A nanobody against a peptidylprolyl isomerase

The site on this peptidylprolyl isomerase mixes aromatic and aliphatic side chains with aspartates, lysines and arginines. A binder has to cover the greasy parts without stranding charges away from water, and must do so against a surface made largely of loops.

Target sequence: MRFFTLFSVALTSLLSTSALAAEEVKPNGLKIEVTHEVKCNRPTKNGDNIEMHYSGYLLDGTKFDASYDRGSPLTFKLGTGRVIKGWDQGLQDMCIGEKRKLTIPPSLAYGQRAVGPIPAGSTLVFDTELVAISGVPKEDL

Starting nanobody: QVQLQESGGGLVQAGGSLRLSCAASGSIGFYDFQTWYRQAPGKQREWVATMSPSGRTHYASSVEGRFTLSRDNAKNTVYLQMNSLKPEDTAVYYCNLIHGGEEYWGQGTQVTVSS

Predicted starting complex, target first:
């Protein structure tokens, strides 16, 4: 009897699965889709002051806000409740120049409150781009 | 912790103008959504106007073309310019801020428009 080595098949399967994954859905319903990948050694972490470009939409595609309208990114301290919970959770471990699409359930946004053009109970969609982390140079990898 | 202070209310004749101010203080580093609401005696609170963090403005149909939002970022202050005022605009005007998903309210400022 000759033993077959399963090593090559298992390795191929693992690589294929990892290469196809571009989206994460957390147990709390936050969906994170990396739309432009960037590799770095120093991604975002809690306490960073970050500069973020974004466009915010309702599920029907209605745009309610965009940093591009004022021509500058939004600057805030990550992970400290300065922004909605979906942003504090969805912008972790992000490299300078990376883009993400965040789909944020109401529980991680404004809940059952109406906020100007945002109806009560809205799921929000954000296209985001990390412009800078204060004190962190962009890496040339 | 955010604190809001409204000012600029008062008595004005119909057709007149007022400018309301909402100054934010406390530990905020930026604005989120800034909204004006109003409440007339015996009526429900109604939405008037909203400024997004980017500076986009949105208006209720009852005030569009008469009311204008603006802001002074250096003073952390949003303004509501109210022109062509009508007796129906008589209400207590409240400044509201949504910051980090949390809601903050001012104490309100009275606007009275006489005929």

Residues are numbered sequentially along each chain, not by an antibody scheme, and belong to the binder unless marked as the target's. Every structure, gain and loss described here is a computational estimate rather than a measurement.

At the start, F33 in CDR1 lies against target F64, Y110, V115 and I118. In CDR2, S52 and S54 hydrogen-bond to target D65, and R56 forms a salt bridge with target D69. CDR3 reaches target R82, Y110, R113 and V115. Each step modifies the best design so far and is compared with it.

1. F33Y with G100V is predicted to bind much more weakly. No reliable pose emerges, so explanations are tentative. Tyrosine may push a hydroxyl into the hydrophobic cluster around F33, while valine may crowd target G81, R82 and V83, which G100 in CDR3 only grazes. Both substitutions are dropped.

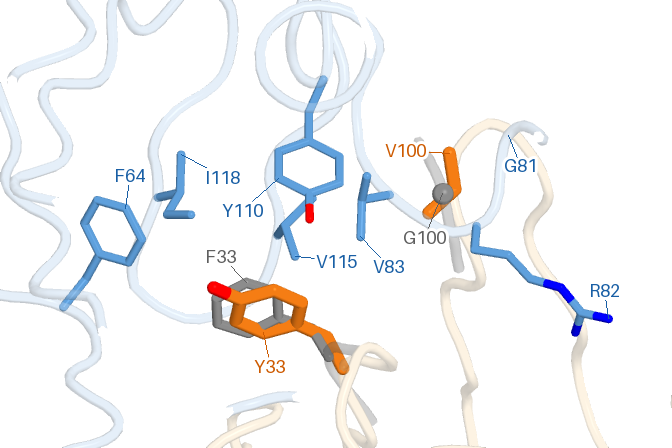
F33Y and G100V near target F64, V83, Y110, V115 and I118, with old side chains gray, new ones orange and target residues blue. Only one of the repeated predictions is pictured each time, with dashes for its possible hydrogen bonds; the description keeps to bonds found in a majority of the models.

2. S27G with F33P ranks far lower. Position 27 in CDR1 has no persistent target contact either way. Proline still touches target Y110 and V115 but no longer reaches F64 or I118, suggesting an underfilled cluster. A new hydrogen bond from T50 to the target G116 backbone does not rescue it.

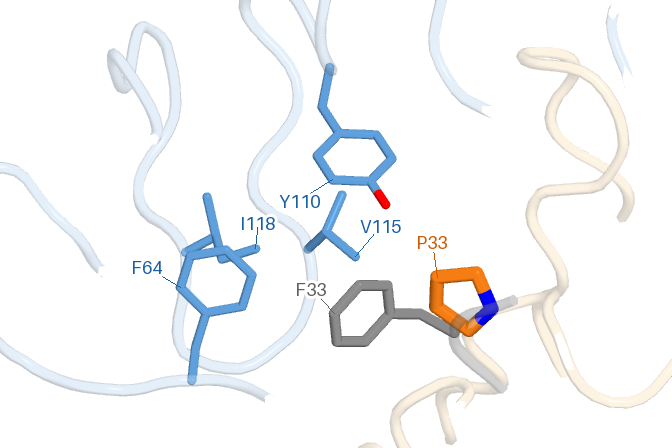
F33P with target F64, Y110, V115 and I118.

3. S52R with S54V gives a much poorer predicted binder. Its placement is uncertain. The serines both hydrogen-bond to target D65, and S54 also bonds to the target A66 backbone. Arginine could in principle pair with aspartate, but these larger side chains may not fit so close to the target.

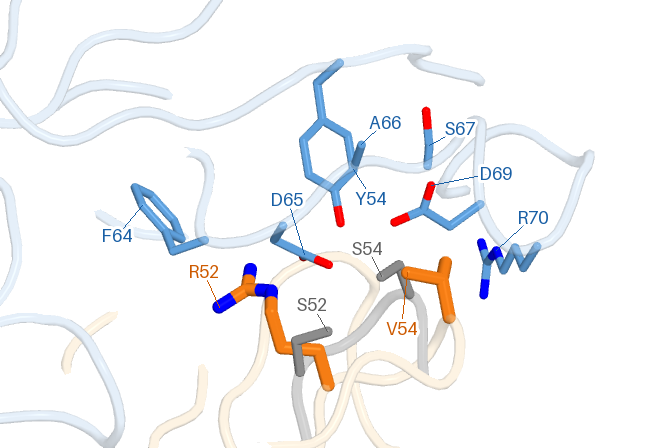
S52R and S54V, overlaid on the earlier pose, near target D65, A66 and D69.

4. G29D with S54G is predicted to bind more tightly, and becomes the best design so far. G54 uses its backbone to hydrogen-bond with target Y54, D65 and R70, while R56 gains packing against target K63, F64 and D69. Removing the side chain plausibly lets CDR2 settle closer. D29 in CDR1 has no lasting contact, though its contribution cannot be separated.

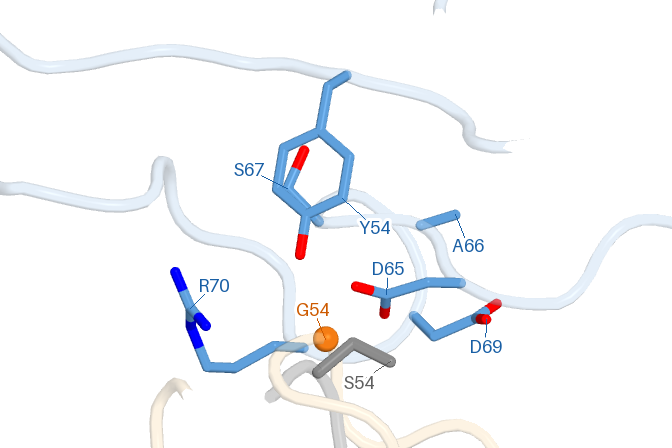
S54G with target Y54, D65, A66 and R70.

5. T50L with R56H is predicted to destabilize the complex greatly. Histidine, shorter and mostly neutral, loses the salt bridge to target D69 and only brushes that region. Leucine shifts position 50, in CDR2, from target G116 and P117 to V115 and P117. G54 also loses its bond to target R70, so the damage may be shared.

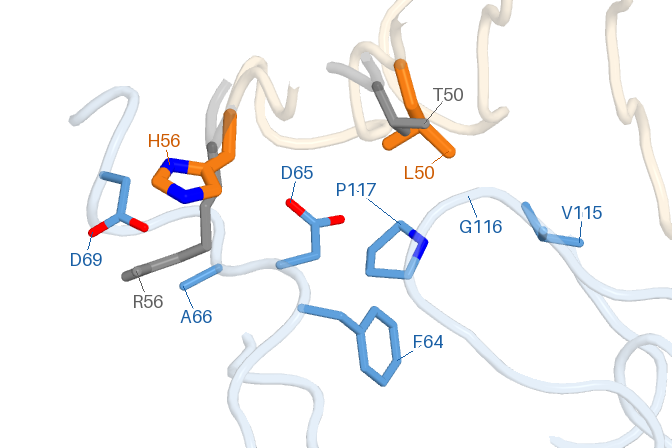
T50L and R56H with target D65, D69, V115, G116 and P117.

6. F33G with I98R ranks far lower. The model cannot place this variant with confidence. Glycine removes the ring from the hydrophobic cluster, and arginine puts a charge where I98 in CDR3 touches target V115. Either could be costly.

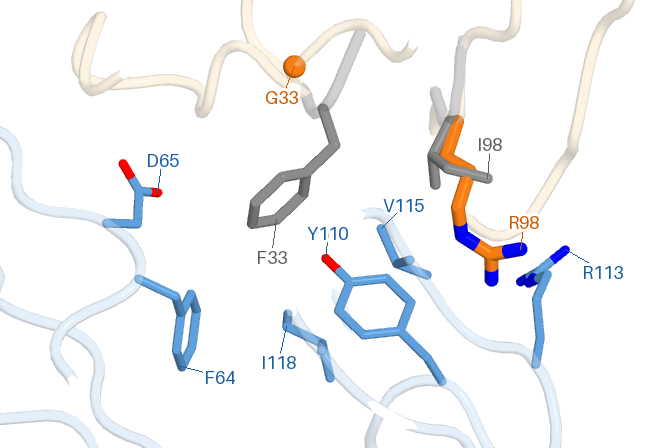
F33G and I98R, overlaid on the earlier pose, near target F64, Y110, V115 and I118.

7. Y31F with G54V is predicted to bind worse. Position 31 in CDR1 stays out of steady contact. Valine finds packing against target Y54, S67 and L74, but glycine's backbone hydrogen bonds disappear, as do the contacts of R56 with target K63 and F64. The added side chain appears to disturb the seating of CDR2.

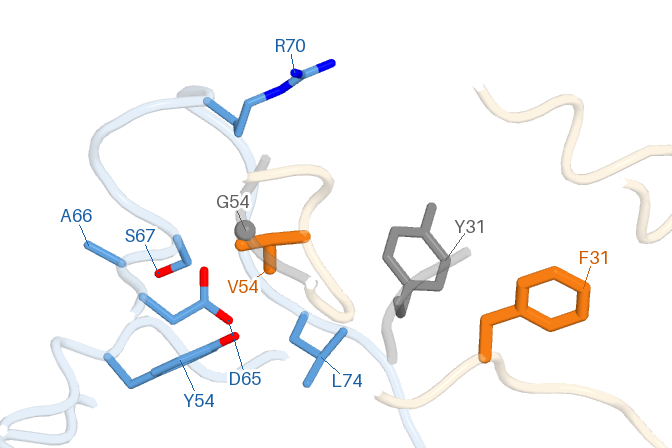
Y31F and G54V, with target Y54, D65, S67, R70 and L74.

8. R56L, H58M, I98Q and E103D together are predicted to bind far more weakly. No dependable pose results. The substitutions remove the charge that pairs with target D69, replace the CDR2 ring lying against target F64 and P117, make position 98 polar, and shorten a CDR3 acid near target R113. Their effects cannot be untangled.

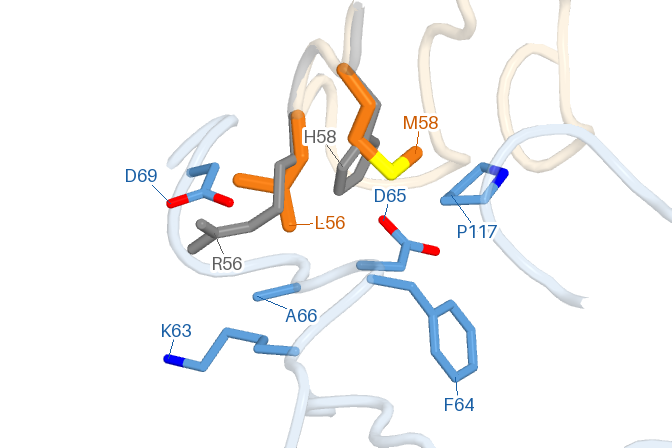
R56L and H58M, overlaid on the earlier pose, near target F64, D69 and P117.

9. D32R, F33L, T35V and T50I make a much poorer predicted binder. The binding geometry is unresolved. Arginine at 32 may be repelled by nearby target R82, and leucine lacks phenylalanine's broad face. Both threonines lose their hydroxyls near target G116, although T35 hardly contacts it.

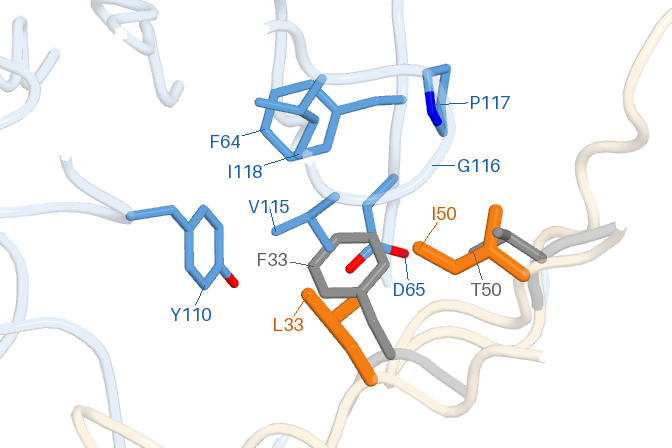
F33L and T50I with target F64, Y110, V115, G116 and P117.

10. With F33L, G54R, G55F and I98E, the design ranks far lower. It has no trustworthy pose. Bulky residues replace both CDR2 glycines beside target D65, the ring at 33 is gone, and an acid replaces the isoleucine beside target V115. Crowding and lost hydrophobic contact are both plausible causes.

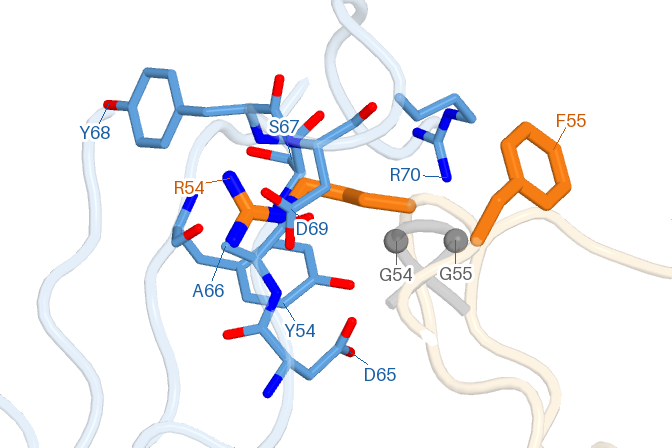
G54R and G55F, overlaid on the earlier pose, near target Y54, D65 and R70.

11. F33L with S52D is predicted to bind much worse. Again the placement is unreliable. Serine can donate a hydrogen bond to target D65, whereas aspartate would set like charges together. That alone could explain the loss, so leucine's own effect remains unknown.

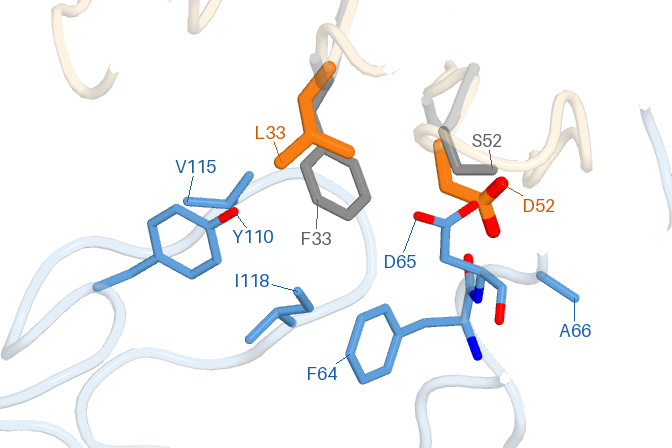
F33L and S52D, overlaid on the earlier pose, near target F64, D65 and Y110.

12. P53R with H58F is predicted to stabilize the complex, and both substitutions are carried forward. R53 in CDR2 hydrogen-bonds to target Y54, which G54 releases, and lies along target L74. F58 keeps histidine's packing against target F64 and P117 without its backbone hydrogen bond, suggesting that a nonpolar ring suffices. In CDR1, F30 gains contact with target V83, and D32 with target Y110.

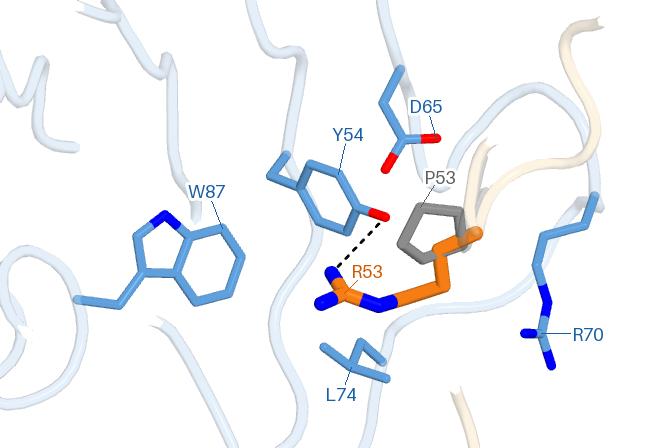
P53R with target Y54, D65, R70 and L74.

13. D29S with R56G is predicted to bind far more weakly. In the best design so far, D29 forms a salt bridge with target R82, and R56 with target D69. Neither replacement keeps a steady contact, and F30 loses target V83. Giving up these charge pairs and the arginine's packing probably explains the drop.

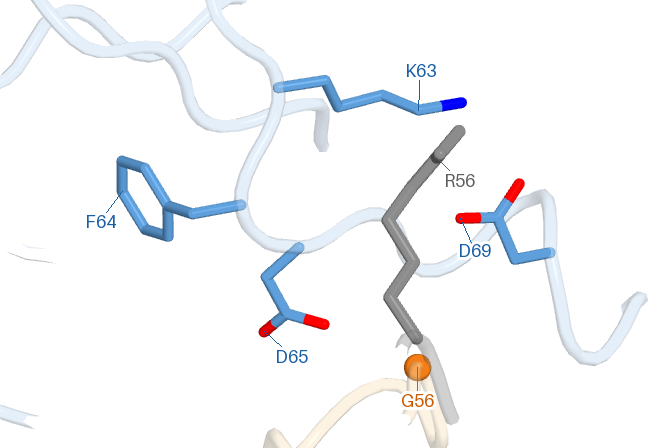
R56G with target K63, F64, D65 and D69.

14. G54R with F58M ranks far lower. R54 makes new hydrogen bonds to target R70 and S72, and methionine retains the contacts with target F64 and P117. However, D29 loses target R82, and F30 loses target L74 and F76. The binder seems to shift to accommodate the substitutions, at the expense of CDR1.

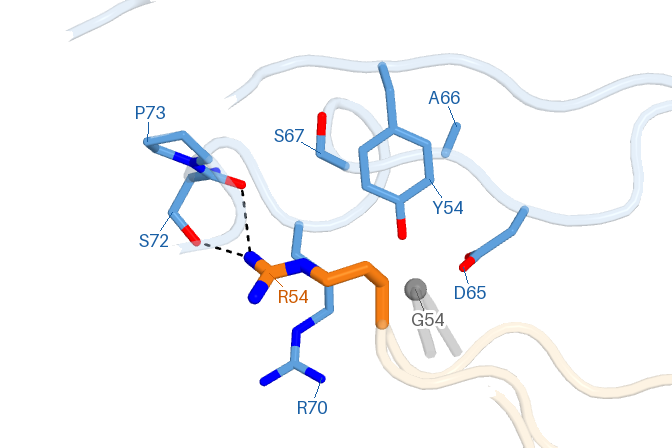
G54R with target Y54, D65, R70 and S72.

15. F30P with G54V is predicted to destabilize the complex severely. F30 spans target L74, F76, R82 and V83, while proline reaches only L74. Valine touches target D65, A66 and R70 but forfeits the backbone hydrogen bond to D65, and D29 loses its salt bridge. Both loops appear to sit less well.

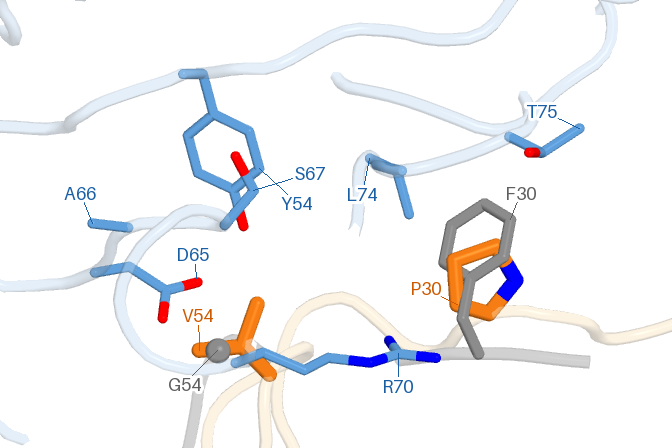
F30P and G54V with target D65, A66, R70 and L74.

16. Y31V, Q34L, G100A and G101D together give a better predicted binder, and all are kept. A100 rests against target V83, so a methyl group seems to fit where valine in step 1 may not. D101 loses glycine's backbone bond to target R113 and only skirts target K85 and R113. D29 and F30 move from target R82 to R70, with F30 also leaving target F76. Positions 31 and 34 in CDR1 make no steady contact, so the contacts cannot show their share.

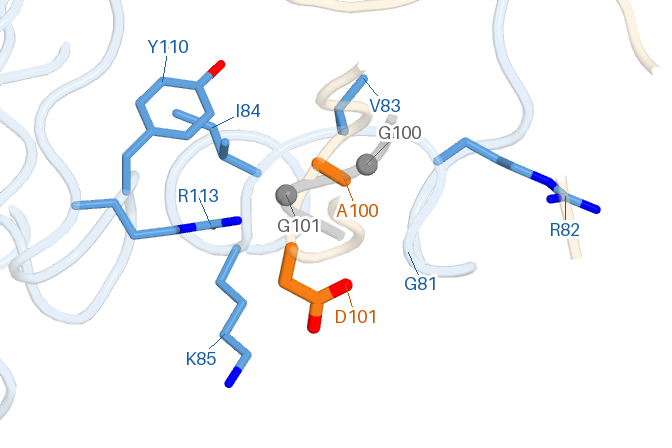
G100A and G101D with target V83, K85 and R113.

17. R56M with I98D is predicted to bind much worse. Methionine keeps some packing but cannot form the salt bridge to target D69. D98 gains one with target R113 yet loses contact with target Y110, and F30 leaves target R70 and L74. The new charge pair seems insufficient to repay these losses.

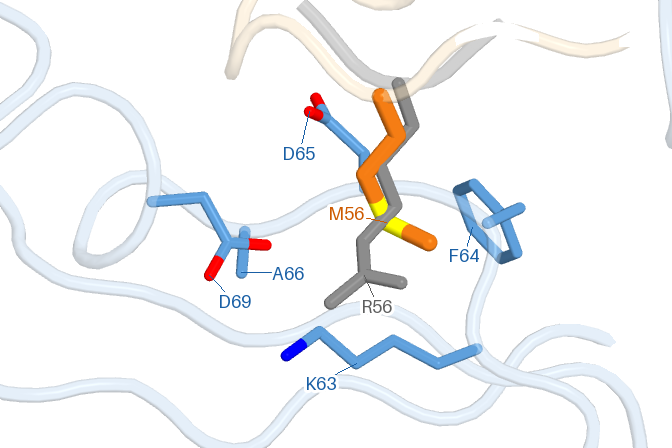
R56M with target K63, F64, D65 and D69.

The best design overall comes from step 16 and carries G29D, Y31V, Q34L, P53R, S54G, H58F, G100A and G101D. It ranks far higher than the start, and its interface is modelled with confidence.

Final nanobody: QVQLQESGGGLVQAGGSLRLSCAASGSIDFVDFLTWYRQAPGKQREWVATMSRGGRTFYASSVEGRFTLSRDNAKNTVYLQMNSLKPEDTAVYYCNLIHADEEYWGQGTQVTVSS

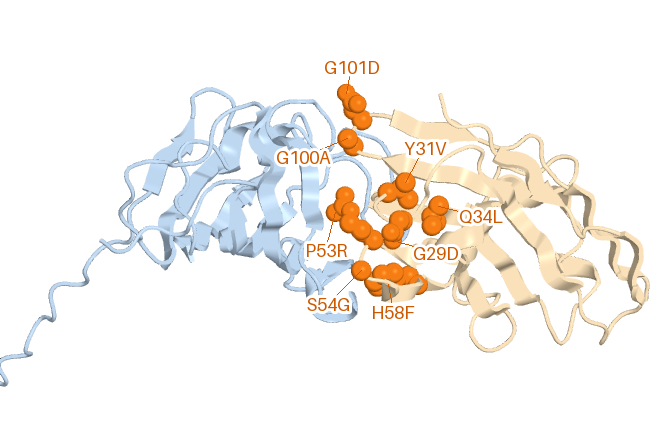
The final complex, with the target pale blue, the binder pale orange and side chains that differ from the start as orange spheres.

Because substitutions always come in groups, the preferences at single positions are inferences. The predictions favor a hydrophobic center: phenylalanine at 33 against target F64, Y110, V115 and I118, isoleucine at 98 beside it, and an aromatic ring at 58 against target F64 and P117. Phenylalanine at 30 covers target L74, threonine at 50 meets target G116 and P117, and alanine at 100 meets target V83.

Around target D65, they favor serine at 52 and glycine at 54, flanked by arginines at 53 and 56 that pair with target D65 and D69. Acids at 29 and 103 complement target R70 and R113. They disfavor replacing F33 or R56, adding bulk at 52 or 54, placing an acid beside target D65, and making position 98 polar or charged, even when the substitution offers new contacts of its own.